User: An aspartate sits beside a proline at the start of an acidic stretch of loop, in a site on the phosphatase-like domain-containing beta-lactamase hydrolase-like protein from Hyphomicrobiales. The binder is a nanobody.

Target: MEIRSVNEDFAVAGQIAPGNVAEIASAGFKSIVCNRPDTEDGAVPHDAVEEAARAAGLEFRFLPVVSGAITQEDVKGMAAILGELPHPVLAYCRSGTRCLNLYGLVQQIKG

Starting nanobody: EVQLLESGGGEVQPGGSLRLSCAASGFTVDETPMSWYRQAPGKQREWVSVIQISGSTNYAESVKGRFTISRDNAKNTLYLQMSSLRAEDTAVYYCVRILARRGGNRPYDVKYWGQGTLVTVKP

Predicted starting complex, target first:
């Protein structure tokens, strides 16, 4: 799978499967965030990935964001999640783009 | 009223096959994503497969190539065709409806579960 680093604290990826979690843990990530709704076409239910993440000692959060429709509540929710989670964090959605855009907006409200 | 009634579980030898059925009422099986989960004795529930509204499917790696999820809209029924069964497939299998909801402007998912059907793989 392809992980795209944004900075030392944050990276993005497209859809992951439970079997990818060991690779993510070995790469040094401490947390995973799912930004993809379970009802989106092509999605793997987030709880399948969450179970694998916790078994590997990683933190997990689910913050589904509708593609092309990032809201202020999404940005505030993601900012709170990133403040709580140990870093580095991997966020995933369909391709990683939604996660990247959301992160950019989160960085804007930080200053 | 929404109901999910699983059937088709039973005992089977390793390498055998079973087809699980989930009769749905109160909604149509193609209007929301539908999924199968399982829970082996002493373990947490695990995801098995999902079929999306479009008909696209995904499978857990442990069952890929051996299990097939499908639906019959005329019978309003979800299926899981299981083949090449192994001892580790022994579990209670649950039919699951995934429904999108919103809290404020934030989407989230709610899962509705059937009561389960037991599959036991034994020589």
């Amino acid at each position: 799978m392809e992980i795209r680093s944004v900075n030392e604290d944050f990276a993005v990826a497209g859809q992951i499967a439970p079997g990818n979690v060991a690779e993510i843990a070995s790469a040094g990530f401490k947390s995973i965030v799912c930004n993809r709704p379970d009802t989106e076409d092509g999605a793997v239910p987030h709880d399948a990935v969450e179970e694998a993440a916790r078994a590997a000692g990683l933190e997990f959060r689910f913050l589904p964001v509708v593609s092309g429709a990032i809201t202020q509540e999404d940005v505030k929710g993601m900012a709170a999640i990133l403040g709580e989670l140990p870093h580095p964090v991997l966020a995933y959605c369909r391709s990683g783009t939604r996660c990247l855009n959301l992160y950019g907006l989160v960085q804007q409200i930080k200053g | 009223e929404v109901q999910l009634l699983e059937s088709g579980g039973g005992e089977v030898q390793p390498g055998g096959s079973l087809r699980l059925s989930c009769a749905a009422s109160g909604f149509t099986v193609d209007e929301t994503p539908m999924s199968w989960y399982r829970q082996a004795p002493g373990k947490q529930r695990e995801w098995v497969s999902v079929i999306q509204i479009s008909g696209s499917t995904n499978y857990a790696e442990s069952v890929k190539g051996r299990f097939t999820i499908s639906r019959d809209n005329a019978k309003n029924t979800l299926y899981l065709q299981m083949s090449s069964l192994r001892a580790e497939d022994t579990a209670v299998y649950y039919c699951v409806r995934i429904l999108a909801r919103r809290g404020g402007n934030r989407p989230y998912d709610v899962k509705y579960w059937g009561q389960g059907t037991l599959v036991t793989v034994k020589p």

How do they meet?

Advisor: The structures and binding effects here all come from prediction, not laboratory measurement. Numbering is sequential along each chain, not by an antibody scheme.

That aspartate is target Asp38, in the loop from Pro37 to Pro45, which all three binder CDRs approach. From the framework, binder Tyr37 hydrogen-bonds to target Asp47, and binder Trp47 lies against target Val44, Pro45 and Ala48. Each candidate makes a change to the best binder so far, the template, and is compared with it.

User: Gln52 in CDR2 hydrogen-bonds to the backbone of target Asp38, Glu40 and Ala43. Does Q52H strengthen binding?

Advisor: Yes, predicted binding is much stronger. His52 keeps the bond to target Ala43 and rests against Gly42 and its neighbours, although binder Val50 leaves target Pro45. A compact ring probably fits this loop better than a flexible amide. Q52H enters the template.

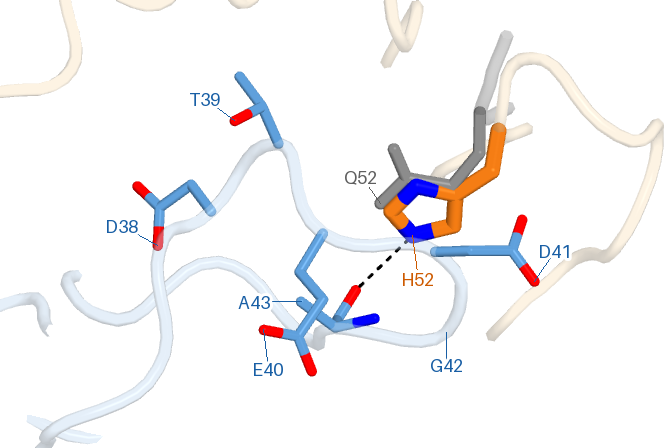
Q52H beside target Asp38 to Ala43, with the old side chain gray, the new one orange and target residues blue. Each close-up shows one of several predicted models, with close polar atoms joined by dashes; the text counts only contacts that most of the models share.

User: Pro107 in CDR3 grazes target Pro64. Describe how the P107L candidate binds compared with the template.

Advisor: It is predicted to bind more tightly. Leu107 contacts target Pro37 and Pro64, and covering these nonpolar rings apparently outweighs a lost salt bridge between binder Arg106 and target Asp74. The template now carries Q52H+P107L.

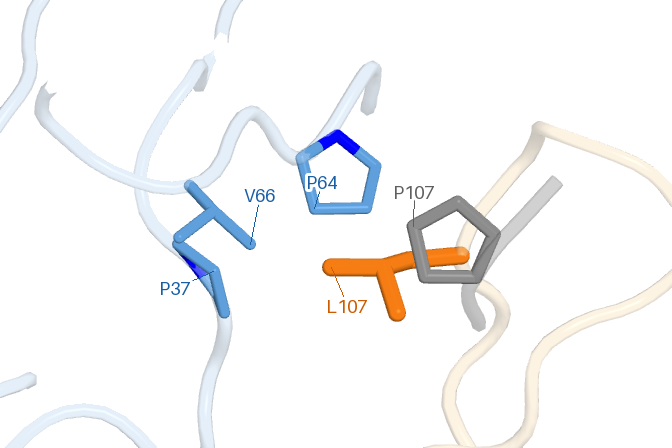
P107L beside target Pro37, Pro64 and Val66.

User: Asp109 in CDR3 touches target Phe62 and the like-charged Asp38. Would D109Y tighten or loosen the grip?

Advisor: Loosen it, the prediction says. Tyr109 adds contacts with target Pro37, Thr39 and Pro64, but binder Leu107 loses both prolines and binder Ile98 loses target Asp38. The ring may displace useful neighbours.

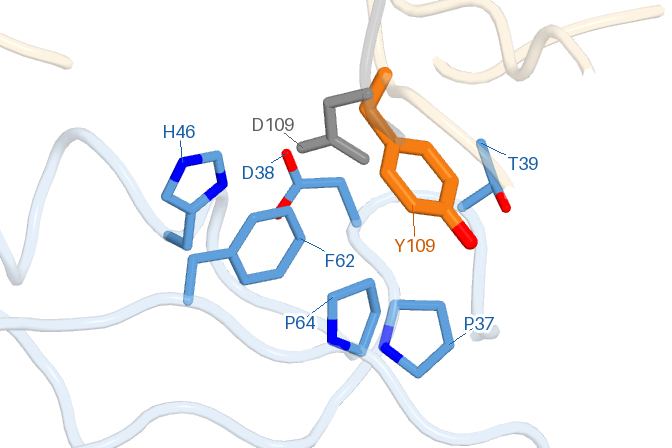
D109Y among target Pro37, Asp38, Phe62 and Pro64.

User: Asn105 in CDR3 rests against target Glu73. Explain what N105D does to binding.

Advisor: It leaves predicted binding about the same. Asp105 still touches that glutamate, perhaps with enough water nearby to soften the repulsion. The template keeps asparagine.

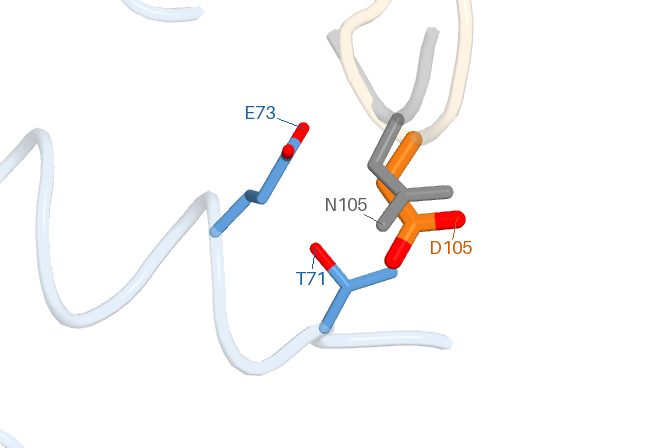
N105D near target Thr71 and Glu73.

User: Pro33 in CDR1 sits against target Thr39. Does P33Q strengthen binding?

Advisor: No, predicted binding gets much weaker. Gln33 keeps that contact and hydrogen-bonds to the backbone of target Asp38, which binder Ile98 no longer touches. Proline's compact, rigid shape may matter more than an added bond.

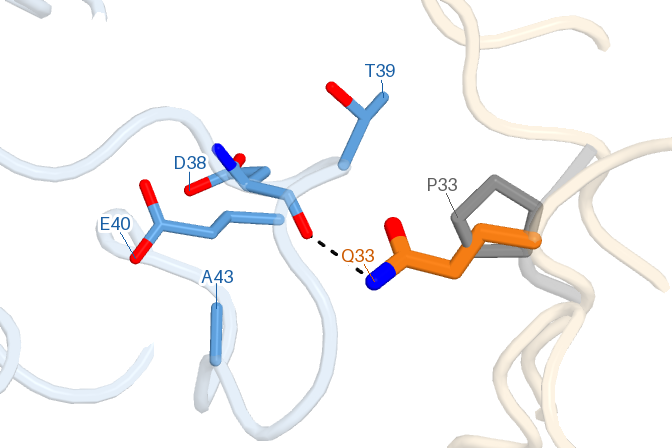
P33Q beside target Asp38 and Thr39.

User: Arg106 in CDR3 now lies against target Leu63. How does the R106L candidate compare with the template?

Advisor: It is expected to bind about as well. Leu106 touches target Glu73 instead, suggesting that the arginine's contact is dispensable. The change is not kept.

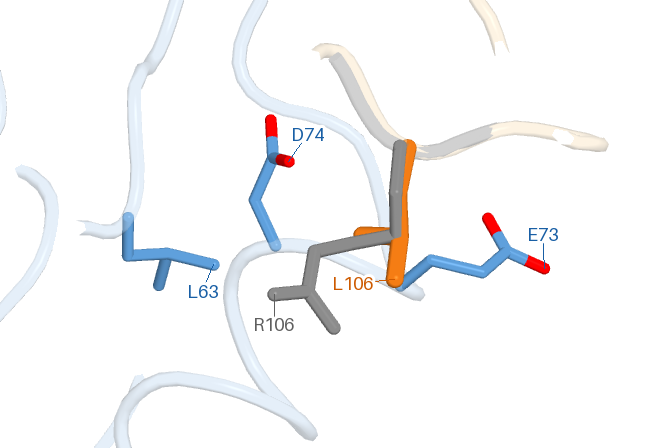
R106L near target Leu63, Glu73 and Asp74.

User: Binder Leu107 covers target Pro37 and Pro64. Would L107W tighten or loosen the grip?

Advisor: Loosen it, as modelled. Trp107 leaves both prolines for target Val66, probably because it is too bulky for leucine's place.

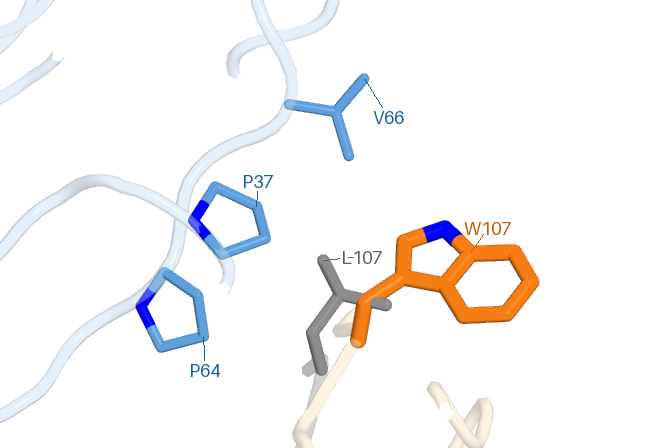
L107W beside target Pro37, Pro64 and Val66.

User: Ala100 in CDR3 touches target Thr39. Explain what A100Q does.

Advisor: Computed binding is essentially unchanged. Gln100 adds a hydrogen bond to that threonine, which may only repay the cost of taking the amide out of water. Alanine stays.

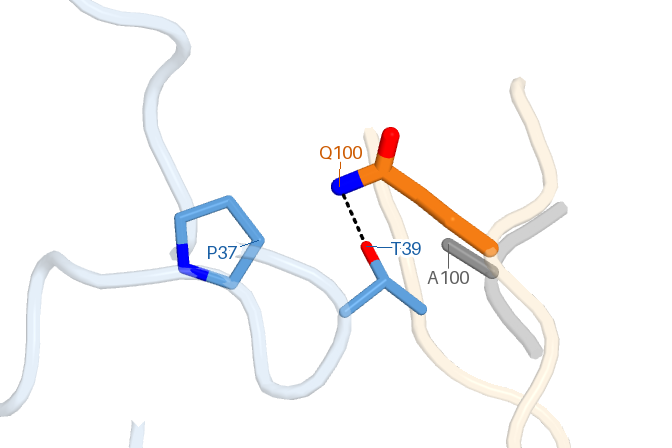
A100Q near target Pro37 and Thr39.

User: Does P33R, replacing the binder proline against target Thr39, strengthen binding?

Advisor: No, predicted binding is far weaker. No reliable arrangement of the complex emerges, so contacts cannot explain it, though a long side chain may not fit here.

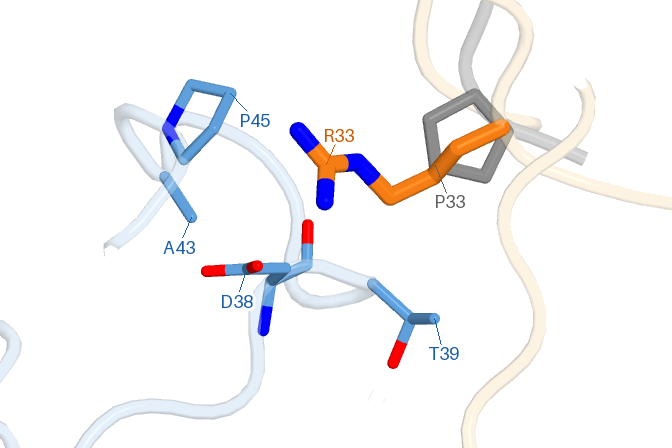
P33R with target Asp38, Thr39, Ala43 and Pro45.

User: D109L removes the binder's charge beside target Asp38 and Phe62. Describe how this candidate binds.

Advisor: Far more weakly than the template, by prediction. Leu109 touches the same residues, but target Asp38 loses its salt bridge with binder Lys111 and its contact with binder Ile98. Binder Asp109 may help organize CDR3.

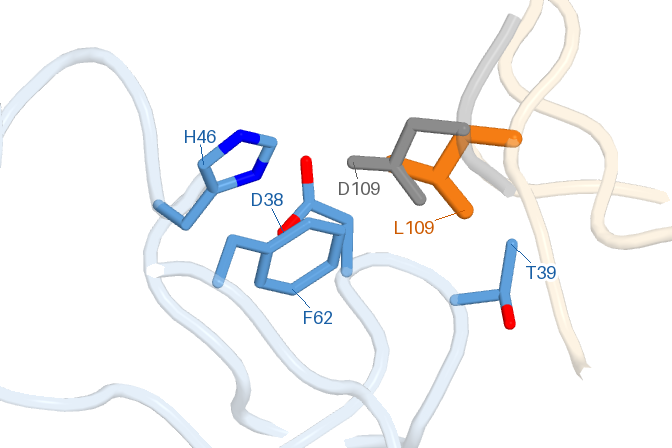
D109L beside target Asp38 and Phe62.

User: Would D109I, at that same contact with target Asp38 and Phe62, tighten or loosen the grip?

Advisor: Loosen it greatly, in the model. Ile109 retains both contacts, while binder Ile98 again loses target Asp38. Nonpolar packing seems unable to replace the aspartate's role.

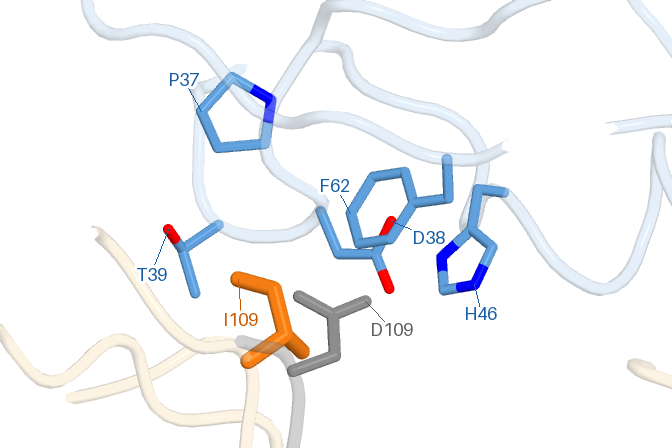
D109I beside target Pro37, Asp38 and Phe62.

User: Binder His52 lies along target Asp41 to Ala43, bonding to the latter's backbone. Explain what H52R does.

Advisor: It severely impairs predicted binding, and the nanobody cannot be placed with confidence. Shape plausibly matters more here than a charge opposite to the loop's.

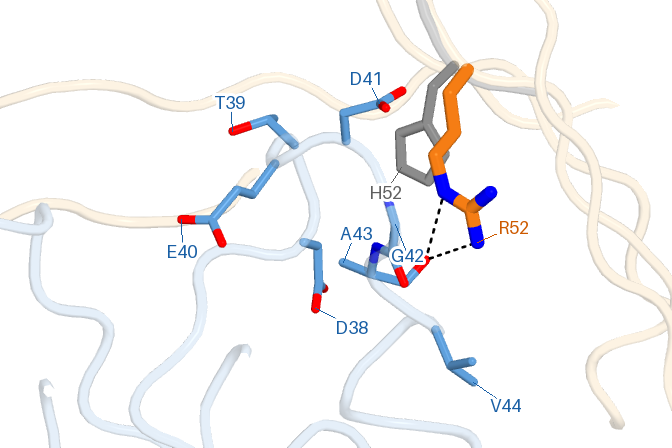
H52R with target Asp38 to Val44.

User: P33Y puts an aromatic ring where the binder's proline meets target Thr39. Does it strengthen binding?

Advisor: No, computed binding is much weaker, with no dependable structure to inspect. As with glutamine and arginine, added bulk or lost rigidity could be responsible.

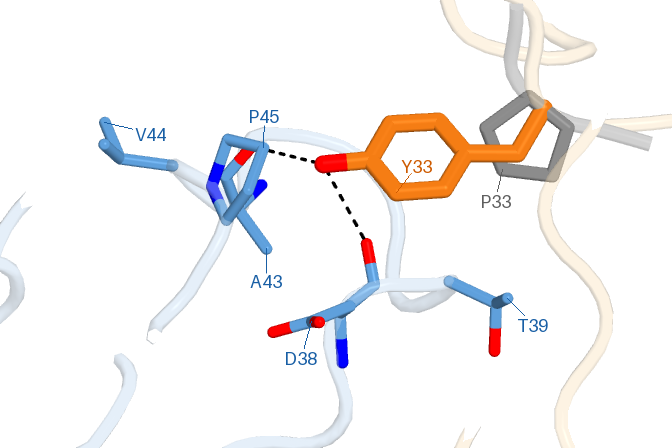
P33Y with target Asp38, Thr39 and Ala43 to Pro45.

User: D109K reverses the binder's charge next to target Asp38 and Phe62. How does this candidate compare?

Advisor: It is predicted to bind far more weakly, and its placement is uncertain. Opposite charges look attractive on paper, but the result again suggests a structural role for binder Asp109.

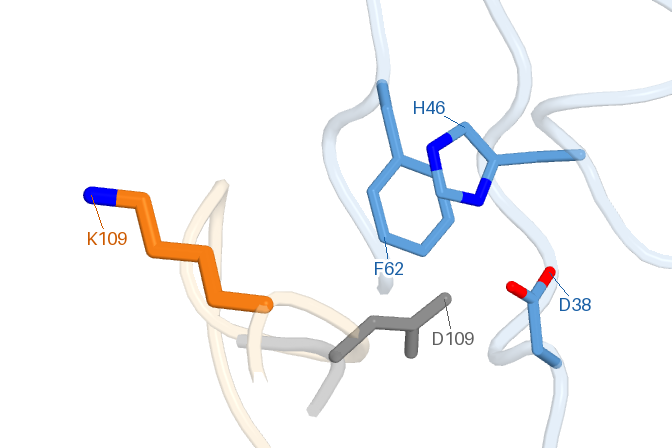
D109K laid onto the earlier design's pose, with target Asp38, His46 and Phe62.

User: Ser54 in CDR2 hydrogen-bonds to target Asp41. Would S54H tighten or loosen the grip?

Advisor: Likely neither, by prediction. His54 only brushes that aspartate, while binder Asn58 gains bonds to the backbone of target Gly42 and Ala43, possibly compensating. Serine stays.

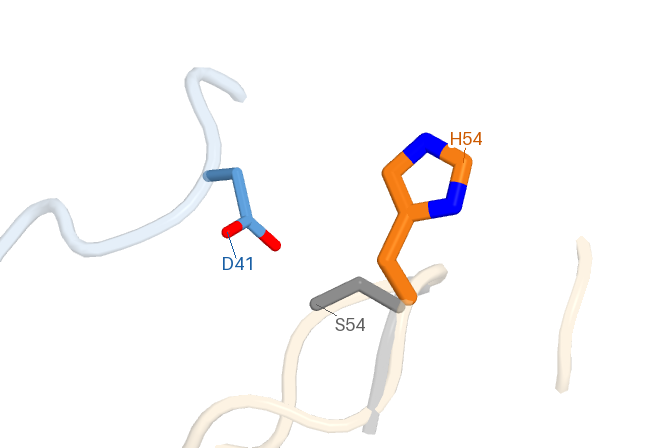
S54H beside target Asp41.

User: Lys111 in CDR3 forms salt bridges with target Asp38 and Asp47. Explain what K111Y does.

Advisor: It impairs modelled binding. Tyr111 hydrogen-bonds to target Asp38 and touches Asp47, but a neutral ring probably serves these acids less well than a positive charge.

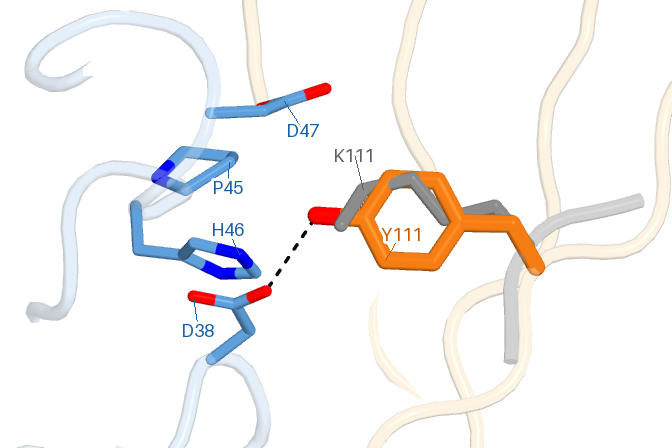
K111Y with target Asp38 and Asp47.

User: Does L107K, replacing the binder leucine on target Pro37 and Pro64, strengthen binding?

Advisor: No, predicted binding gets weaker. Lys107 merely skims target Pro64, Val66 and Asp74, apparently giving up nonpolar packing without gaining a salt bridge.

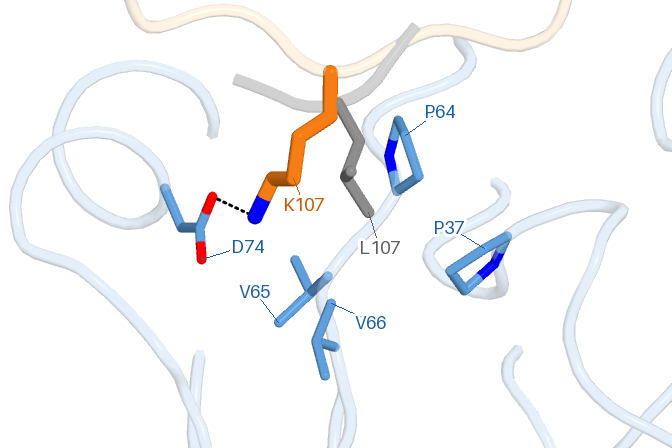
L107K near target Pro37, Pro64, Val66 and Asp74.

User: Leu99 in CDR3 has only glancing contact with target Thr39. Describe how the L99R candidate binds.

Advisor: About as the template does, in the prediction. Arg99 also hardly reaches that threonine, so the position probably contributes little. Leucine stays.

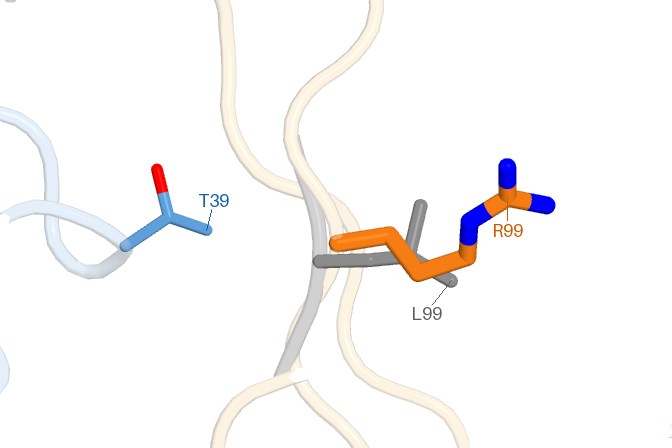
L99R near target Thr39.

User: Would S54N, replacing the binder serine bonded to target Asp41, tighten or loosen the grip?

Advisor: Likely neither, as computed. Asn54 contacts target Asp41, with a hydrogen bond involving backbone. Binder His52 gains a bond to the backbone of target Glu40, while binder Ser56 loses its bond to target Asp41. The trade seems even, and the change is not kept.

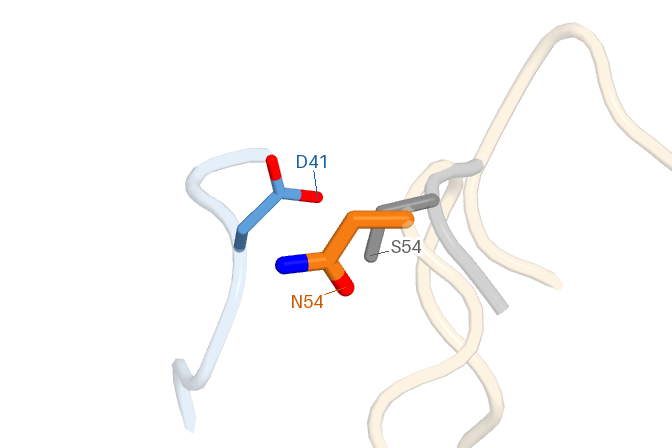
S54N beside target Asp41.

User: Which design is best overall?

Advisor: Q52H+P107L, which is predicted to bind far better than the start. Confidence in its modelled interface is moderate.

Final nanobody: EVQLLESGGGEVQPGGSLRLSCAASGFTVDETPMSWYRQAPGKQREWVSVIHISGSTNYAESVKGRFTISRDNAKNTLYLQMSSLRAEDTAVYYCVRILARRGGNRLYDVKYWGQGTLVTVKP

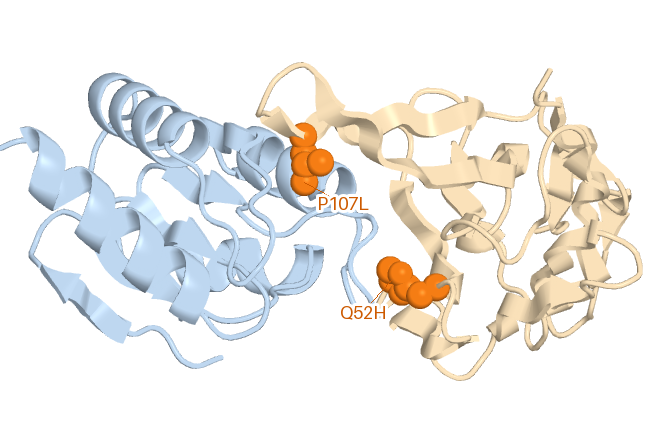
The whole final complex, with the target pale blue, the binder pale orange and the Q52H+P107L side chains as orange spheres.

User: What does this target want from a binder?

Advisor: The predictions favor a close fit to its loops: histidine at binder position 52 against target Asp41 to Ala43, and a medium-sized nonpolar leucine at 107 over target Pro37 and Pro64. They also favor keeping the binder's compact Pro33, its positive Lys111 between the target's aspartates, and its Asp109 despite the nearby like charge. Binder Tyr37 and Trp47 supply framework contacts, though no candidate tests them.

The changes tried at binder positions 54, 99, 100, 105 and 106 make little predicted difference. The predictions argue against larger residues at 33, tryptophan or lysine at 107, hydrophobic replacements at 109, and adding positive charge at 33, 52 or 109 simply because the target loop is acidic.